Student: The target is a zonular occludens toxin domain-containing protein from Pseudomonas aeruginosa.

Target sequence: RVIITNVRGLTRERIFQVMPETPSSCDVINLDLEDLDDMEKMRTWFMWAPRGAFIIFDETQLIFLKSWREADLKRFDFPDGPEAAKASGRPMGWLDAWTRHRHFNWDIILTTPNIAYIRDDIRM

Starting nanobody, numbered sequentially like the target: QVQLQESGGGLVQAGGSLRLSCAASGSIFSKSIMTWYRQAPGKQREWVATMVKESITFYASSVEGRFTLSRDNAKNTVYLQMNSLKPEDTAVYYCNLIRRGLMYWGQGTQVTVSS

Predicted starting complex, target first:
Amino acid sequence: RVIITNVRGLTRERIFQVMPETPSSCDVINLDLEDLDDMEKMRTWFMWAPRGAFIIFDETQLIFLKSWREADLKRFDFPDGPEAAKASGRPMGWLDAWTRHRHFNWDIILTTPNIAYIRDDIRM
Amino acid sequence: QVQLQESGGGLVQAGGSLRLSCAASGSIFSKSIMTWYRQAPGKQREWVATMVKESITFYASSVEGRFTLSRDNAKNTVYLQMNSLKPEDTAVYYCNLIRRGLMYWGQGTQVTVSS
């Protein structure tokens, strides 16, 4: 199982201690909030994360900006439309990724200093 | 803007080896996420292996231990070394690149493993 996180010091052993249901054989991908390319990897995680990945992002308000409007979210639309997304096993776009993540067998933990900083469409 | 070209596919007997290459054109190759997918006839596209950052790779359970990713940034190329091939590995293999929210696909290369 693949774990995608920006929490520094989060290791396979610590994850297993907190969540014993986690498979013992897992890969941890640590992304740095201060790295611009890593920030883009976090913002686009549902485009590249394998099925069954576990997403653990701290400081979520910095990754998924509340200021983004509908036009800003169009960048997350899957290229060549919904049929291409389905054929590739990927979400059609932003809303599909956040409302149907269980279809892709993704587990998601997001943390923030204040829940009011988090966009309504991802608060589930 | 970015074009991906797969190569190295072909016909091989079970137990054999092939190395696939995915060459990227353009200036955004470094720091990209590179993924191999495969698609057998009549099936959905299946994730095979991903390289995130230069030293971090992960694989589907069906290929782990047999397939190995590597990268040559000077040539803008990712390699998929496929060992101990099985007939079940027969598919069109696609290279995928993601950087800065943009996704690119190659045209695919056919791998056929005969028993």

All structures and binding changes here are computed predictions, not lab measurements.

Which way is affinity predicted to move when the binder's Gly101 changes to Asn?

Tutor: Sharply downward. This CDR3 glycine only grazes the target's Glu40, Thr44, Met47 and Arg75. Asn rests against Arg75 and hydrogen-bonds to its backbone, but may be too large or polar for the spot. We keep the starting design.

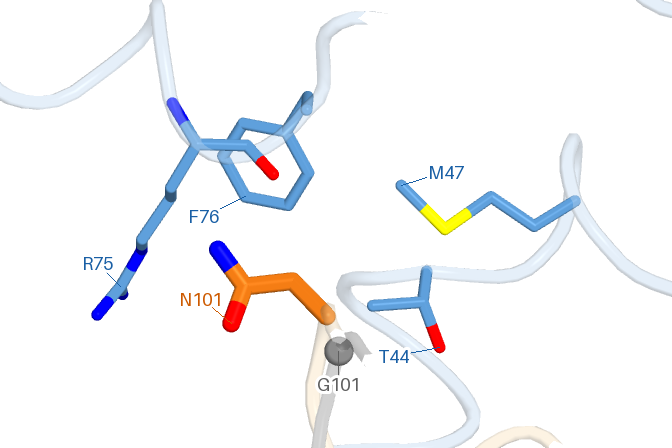
Gly101 to Asn near Thr44, Met47 and Arg75, with the old side chain gray, the new one orange and target residues blue. Here and below, any dashes link polar atoms that lie close in one sampled model; a bond that most other predictions lack is treated as absent in the text.

Student: How is predicted binding affected by Phe58 to His with Arg100 to Tyr?

Tutor: Very negatively. Phe58, in CDR2, covers the target's Val2, Asp27, Ile29 and Pro50, while Arg100 forms a salt bridge with target Asp37. The mutant cannot be placed reliably, so either change could be responsible.

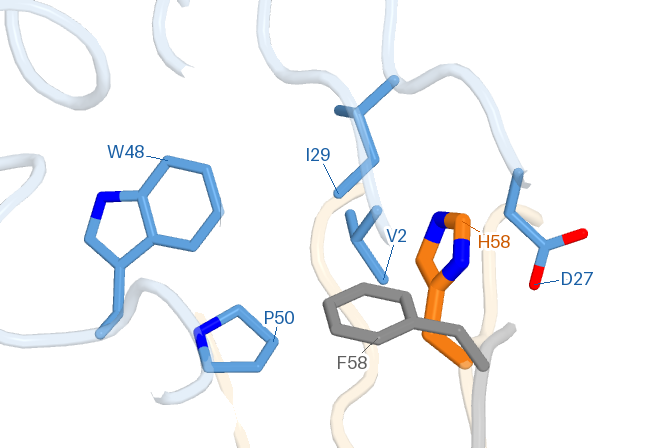
Phe58 to His beside the target's Val2, Asp27, Ile29 and Pro50.

Student: Is predicted binding stronger or weaker with Ile33 to Tyr?

Tutor: Much weaker. Ile33, in CDR1, nestles against the target's Lys41 and Trp48. With Tyr, no dependable binding arrangement emerges, suggesting too little room for a ring.

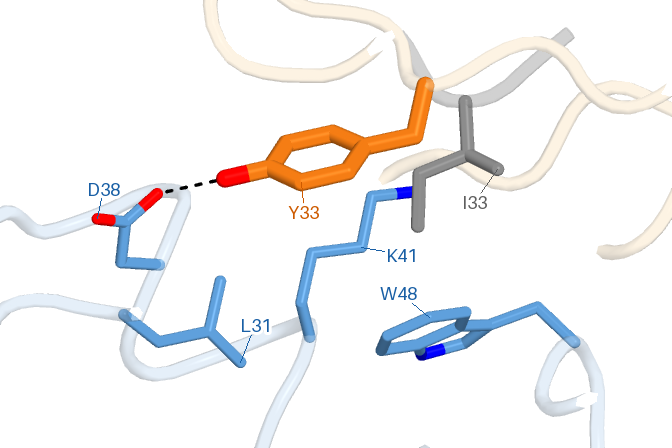
Ile33 to Tyr beside the target's Lys41 and Trp48.

Student: Where do Arg99 to Lys and Arg100 to Pro send affinity?

Tutor: It likely drops a long way. Both arginines lose their salt bridges to target Asp37, and their replacements touch Glu40 instead. The binder's Trp47 and Ile98 also lose contact with the target's Pro50 and Trp48, respectively. Lost charge pairing or a proline-stiffened loop could explain it.

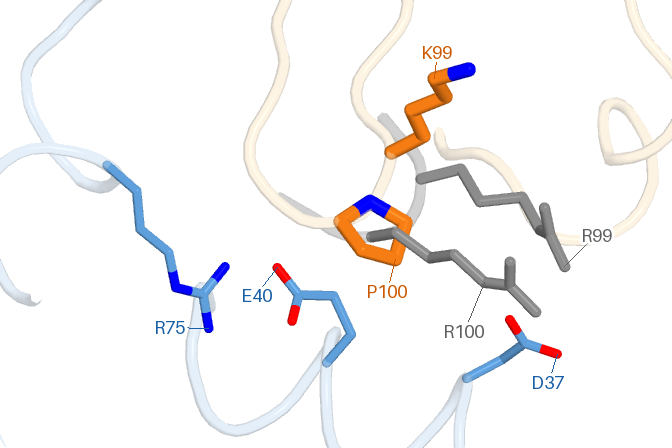
Arg99 to Lys and Arg100 to Pro near the target's Asp37 and Glu40.

Student: What do Ile33 to Leu and Ile56 to Tyr do to predicted binding?

Tutor: They harm it. Leu keeps the contacts with the target's Lys41 and Trp48, and Tyr leans on target Ile29, which Ile56 only brushes. However, the binder's Lys53 loses its hydrogen bond to the backbone of target Asn30. The cause is unclear, and the starting design stays.

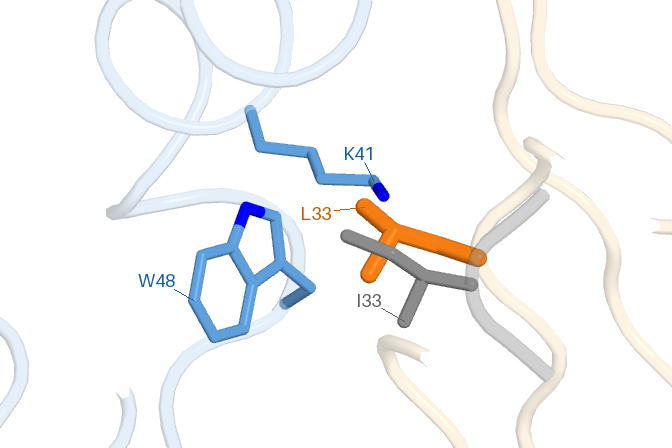
Ile33 to Leu beside the target's Lys41 and Trp48.

Student: Gly101 to Ala: stronger or weaker?

Tutor: Stronger, by prediction. The added methyl settles against target Arg75, plausibly filling a space too tight for Asn. Binder Val52 gains a backbone hydrogen bond with target Lys41, and binder Arg45 meets target Ser88, although Arg100's salt bridge and Lys53's hydrogen bond disappear. This becomes the best design so far.

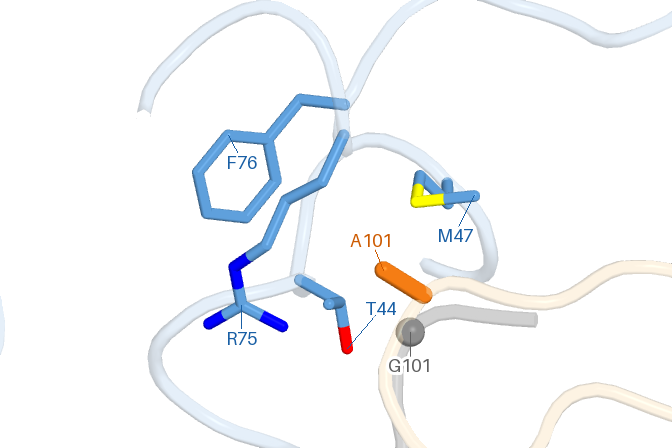
Gly101 to Ala among the target's Thr44, Met47, Arg75 and Phe76.

Student: Building on that, which way does affinity shift with Ile98 to Leu and Arg100 to Gly?

Tutor: Upward, the prediction says. Leu keeps Ile's hydrophobic contacts with the target's Met47 and Trp48. Arg100 now only skims the target, so Gly sacrifices little and may let the loop relax. We can't split the credit, and both mutations carry forward.

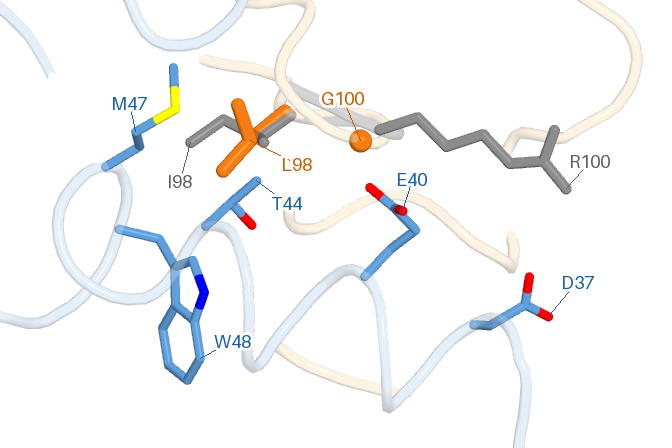
Ile98 to Leu and Arg100 to Gly near the target's Glu40, Thr44, Met47 and Trp48.

Student: How does binding respond to Ile33 to Phe with Phe58 to Trp?

Tutor: Very negatively in the prediction, with no trustworthy placement. Both original residues touch target Trp48 in the best design so far, so enlarging them may crowd it.

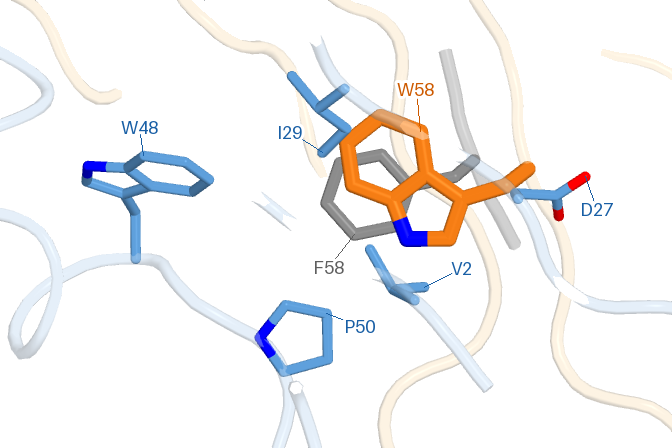
Phe58 to Trp beside the target's Ile29, Trp48 and Pro50.

Student: Is binding expected to be stronger or weaker with Lys31 to Gln and Leu98 to Phe?

Tutor: Far weaker. Neutral Gln gives up the salt bridge to target Asp37, though it gains a backbone hydrogen bond with Lys41. Phe reaches target Thr44 as well as Met47 and Trp48, but binder Val52 loses its hydrogen bond, and binder Phe58 and Ala101 lose contacts. Both lost charge and added bulk may matter.

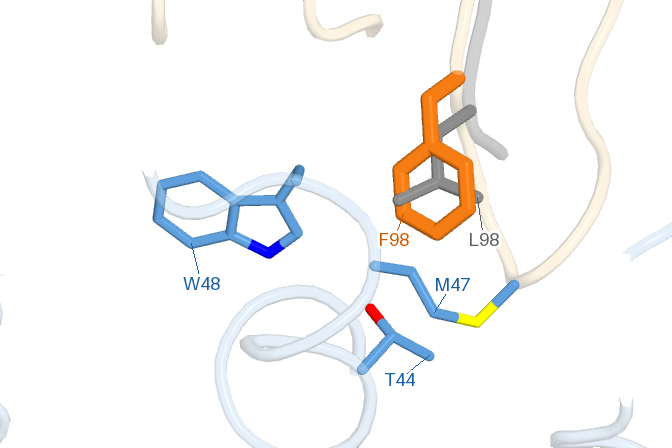
Leu98 to Phe against the target's Thr44, Met47 and Trp48.

Student: And the direction for Ile56 to Tyr with Leu98 to Phe?

Tutor: Downward; affinity likely drops. Tyr extends from target Ile29 to Asn30, and Phe again reaches Thr44. Once more binder Val52 loses its hydrogen bond and Phe58 leaves target Trp48, hinting that a ring at 98 shifts the fit.

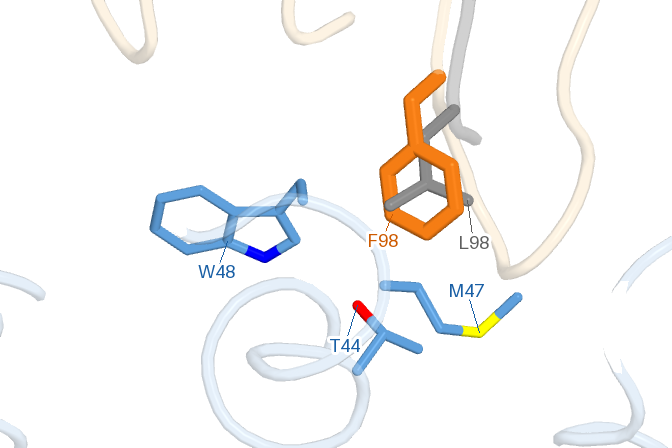
Leu98 to Phe beside the target's Thr44, Met47 and Trp48.

Student: How do Lys53 to Thr and Ala101 to Tyr affect predicted binding?

Tutor: Very negatively. Lys53's salt bridge to target Asp38 vanishes, and Thr makes no lasting contact. Tyr keeps touching target Arg75 but trades Met47 for Thr44 and Phe76. It may be oversized, though either mutation could do the damage.

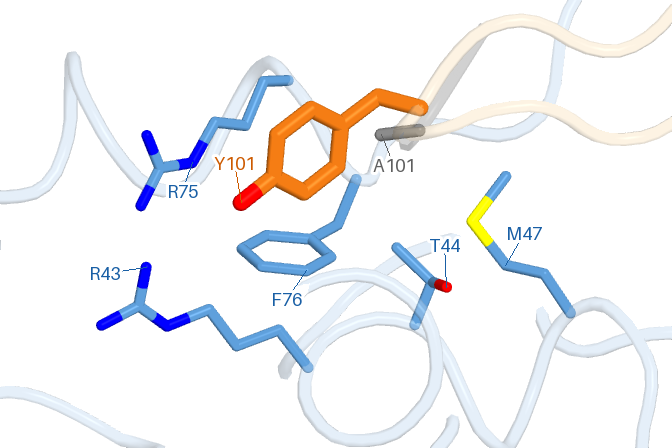
Ala101 to Tyr among the target's Thr44, Met47, Arg75 and Phe76.

Student: Stronger or weaker with Lys53 to Leu alone?

Tutor: Much weaker, as modelled. Leu lies against the target's Leu31 and Lys41 but cannot pair with Asp38, and binder Val52 loses its hydrogen bond. Hydrophobic contact seems a poor substitute for charge here.

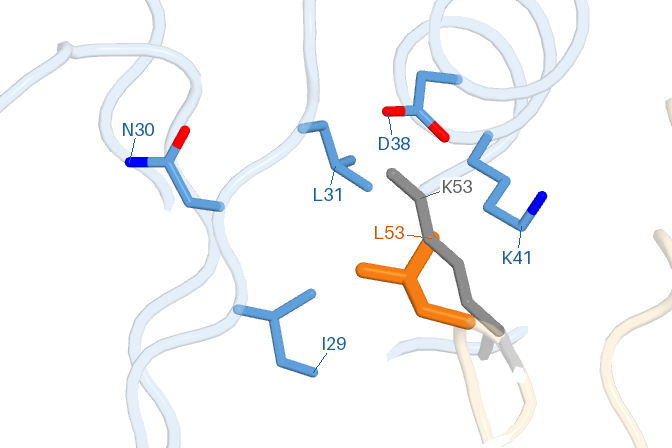
Lys53 to Leu near the target's Leu31, Asp38 and Lys41.

Student: Which way does affinity go with Phe58 to Trp and Leu98 to Pro?

Tutor: Likely steeply down, and the binder's position becomes uncertain. Trp may overfill the patch around target Ile29 and Pro50, while Pro may distort CDR3 where Leu meets target Met47 and Trp48.

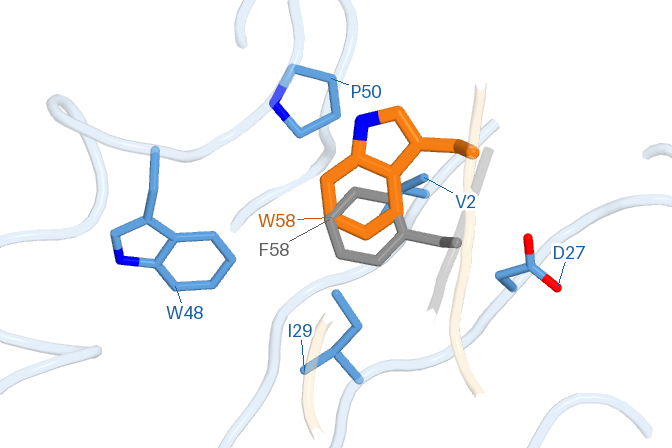
Phe58 to Trp near the target's Val2, Ile29, Trp48 and Pro50.

Student: What is the predicted effect of Leu98 to Tyr with Gly100 to Lys?

Tutor: Strongly negative. Tyr reaches target Thr44 as Phe does, and again binder Val52 loses its hydrogen bond while Phe58 and Ala101 lose contacts. Lys merely brushes target Glu40, forming no salt bridge. The repeated pattern casts suspicion on the ring.

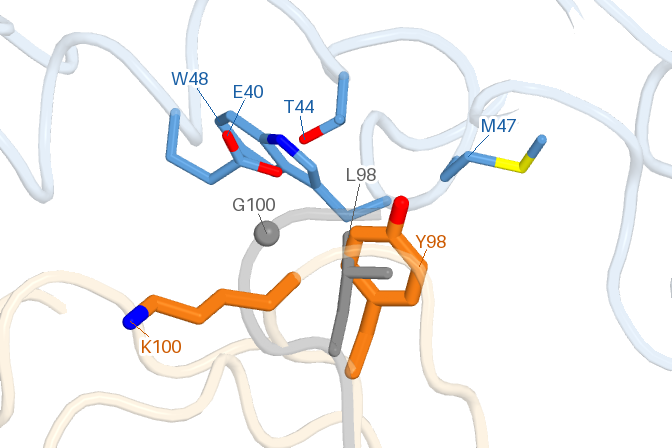
Leu98 to Tyr and Gly100 to Lys near the target's Glu40, Thr44, Met47 and Trp48.

Student: Ile56 to Arg with Phe58 to Ile: stronger or weaker?

Tutor: Predicted stronger. Arg swaps contact with target Ile29 for a hydrogen bond to the backbone of Val28. Ile58 gives up target Trp48 but still covers Val2, Asp27, Ile29 and Pro50, perhaps fitting more comfortably than a ring. Binder Lys53 also regains its hydrogen bond to target Asn30. The pair joins the best design so far.

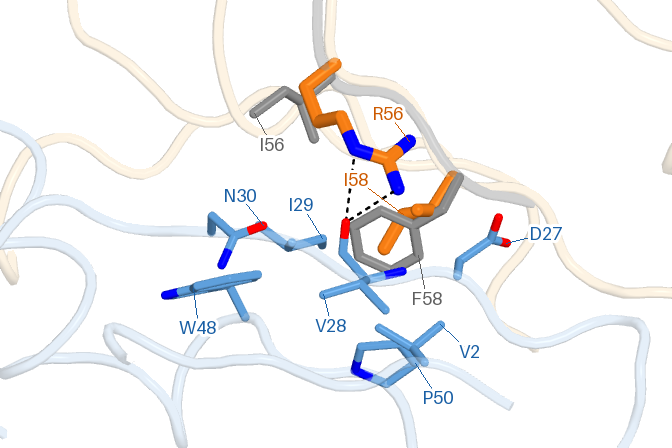
Ile56 to Arg and Phe58 to Ile beside the target's Val2, Asp27, Val28, Ile29 and Pro50.

Student: From there, how does affinity shift with Arg56 to Val and Thr57 to Ser?

Tutor: In neither direction; it is likely about unchanged. Val trades the hydrogen bond to target Val28 for contact with Ile29, and neither residue at 57 steadily touches the target. That bond therefore seems replaceable, but Arg56 and Thr57 stay.

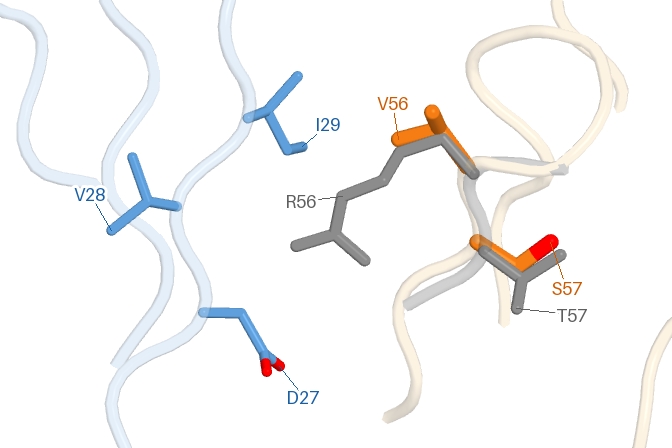
Arg56 to Val and Thr57 to Ser near the target's Asp27, Val28 and Ile29.

Student: How is predicted binding affected by Lys53 to Ala with Arg56 to Trp?

Tutor: Negatively. Ala loses the links to the target's Asp38 and Asn30, while Trp lies across Ile29 and Asn30 instead of bonding to Val28. New contacts from the binder's framework don't compensate. Losing Lys53 is a plausible cause, given the Leu result.

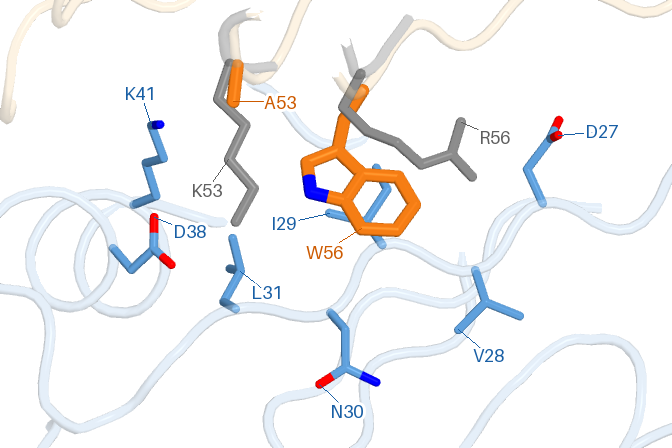
Lys53 to Ala and Arg56 to Trp near the target's Val28, Ile29, Asn30 and Asp38.

Student: Which design comes out best overall?

Tutor: The one combining Ile56 to Arg, Phe58 to Ile, Ile98 to Leu, Arg100 to Gly and Gly101 to Ala. It is predicted to bind far better than the start, with a confidently modelled interface.

Final sequence: QVQLQESGGGLVQAGGSLRLSCAASGSIFSKSIMTWYRQAPGKQREWVATMVKESRTIYASSVEGRFTLSRDNAKNTVYLQMNSLKPEDTAVYYCNLLRGALMYWGQGTQVTVSS

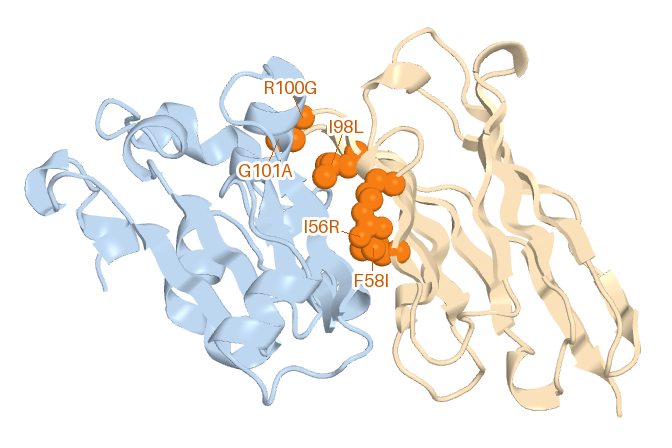
The final complex, with the target pale blue, the binder pale orange and mutated side chains as orange spheres.

Student: So what does this target want from a binder?

Tutor: The predictions favor compact hydrophobic side chains: Ile33 and Val52 against target Trp48, Leu98 against Met47 and Trp48, Ile58 over Ile29 and Pro50, and a small Ala101 beside Arg75. They also favor positive charge, with Lys53 facing target Asp38 and, less certainly, Lys31 facing Asp37. Position 56 accepts Arg or Val, and 100 needs no side chain.

The binder's Tyr37, Arg45, Trp47 and Met103 add contacts with the target's Arg90, Ser88, Pro50 and Phe78, respectively, but their preferences are untested.

The predictions argue against Tyr at 33, Asn at 101 and removing Lys53's charge. Designs with aromatic rings at 56, 98 or 101, His or Trp at 58, or proline in CDR3 also fare worse, though those mutations always come paired with another. Here, a close fit appears to matter more than extra contacts.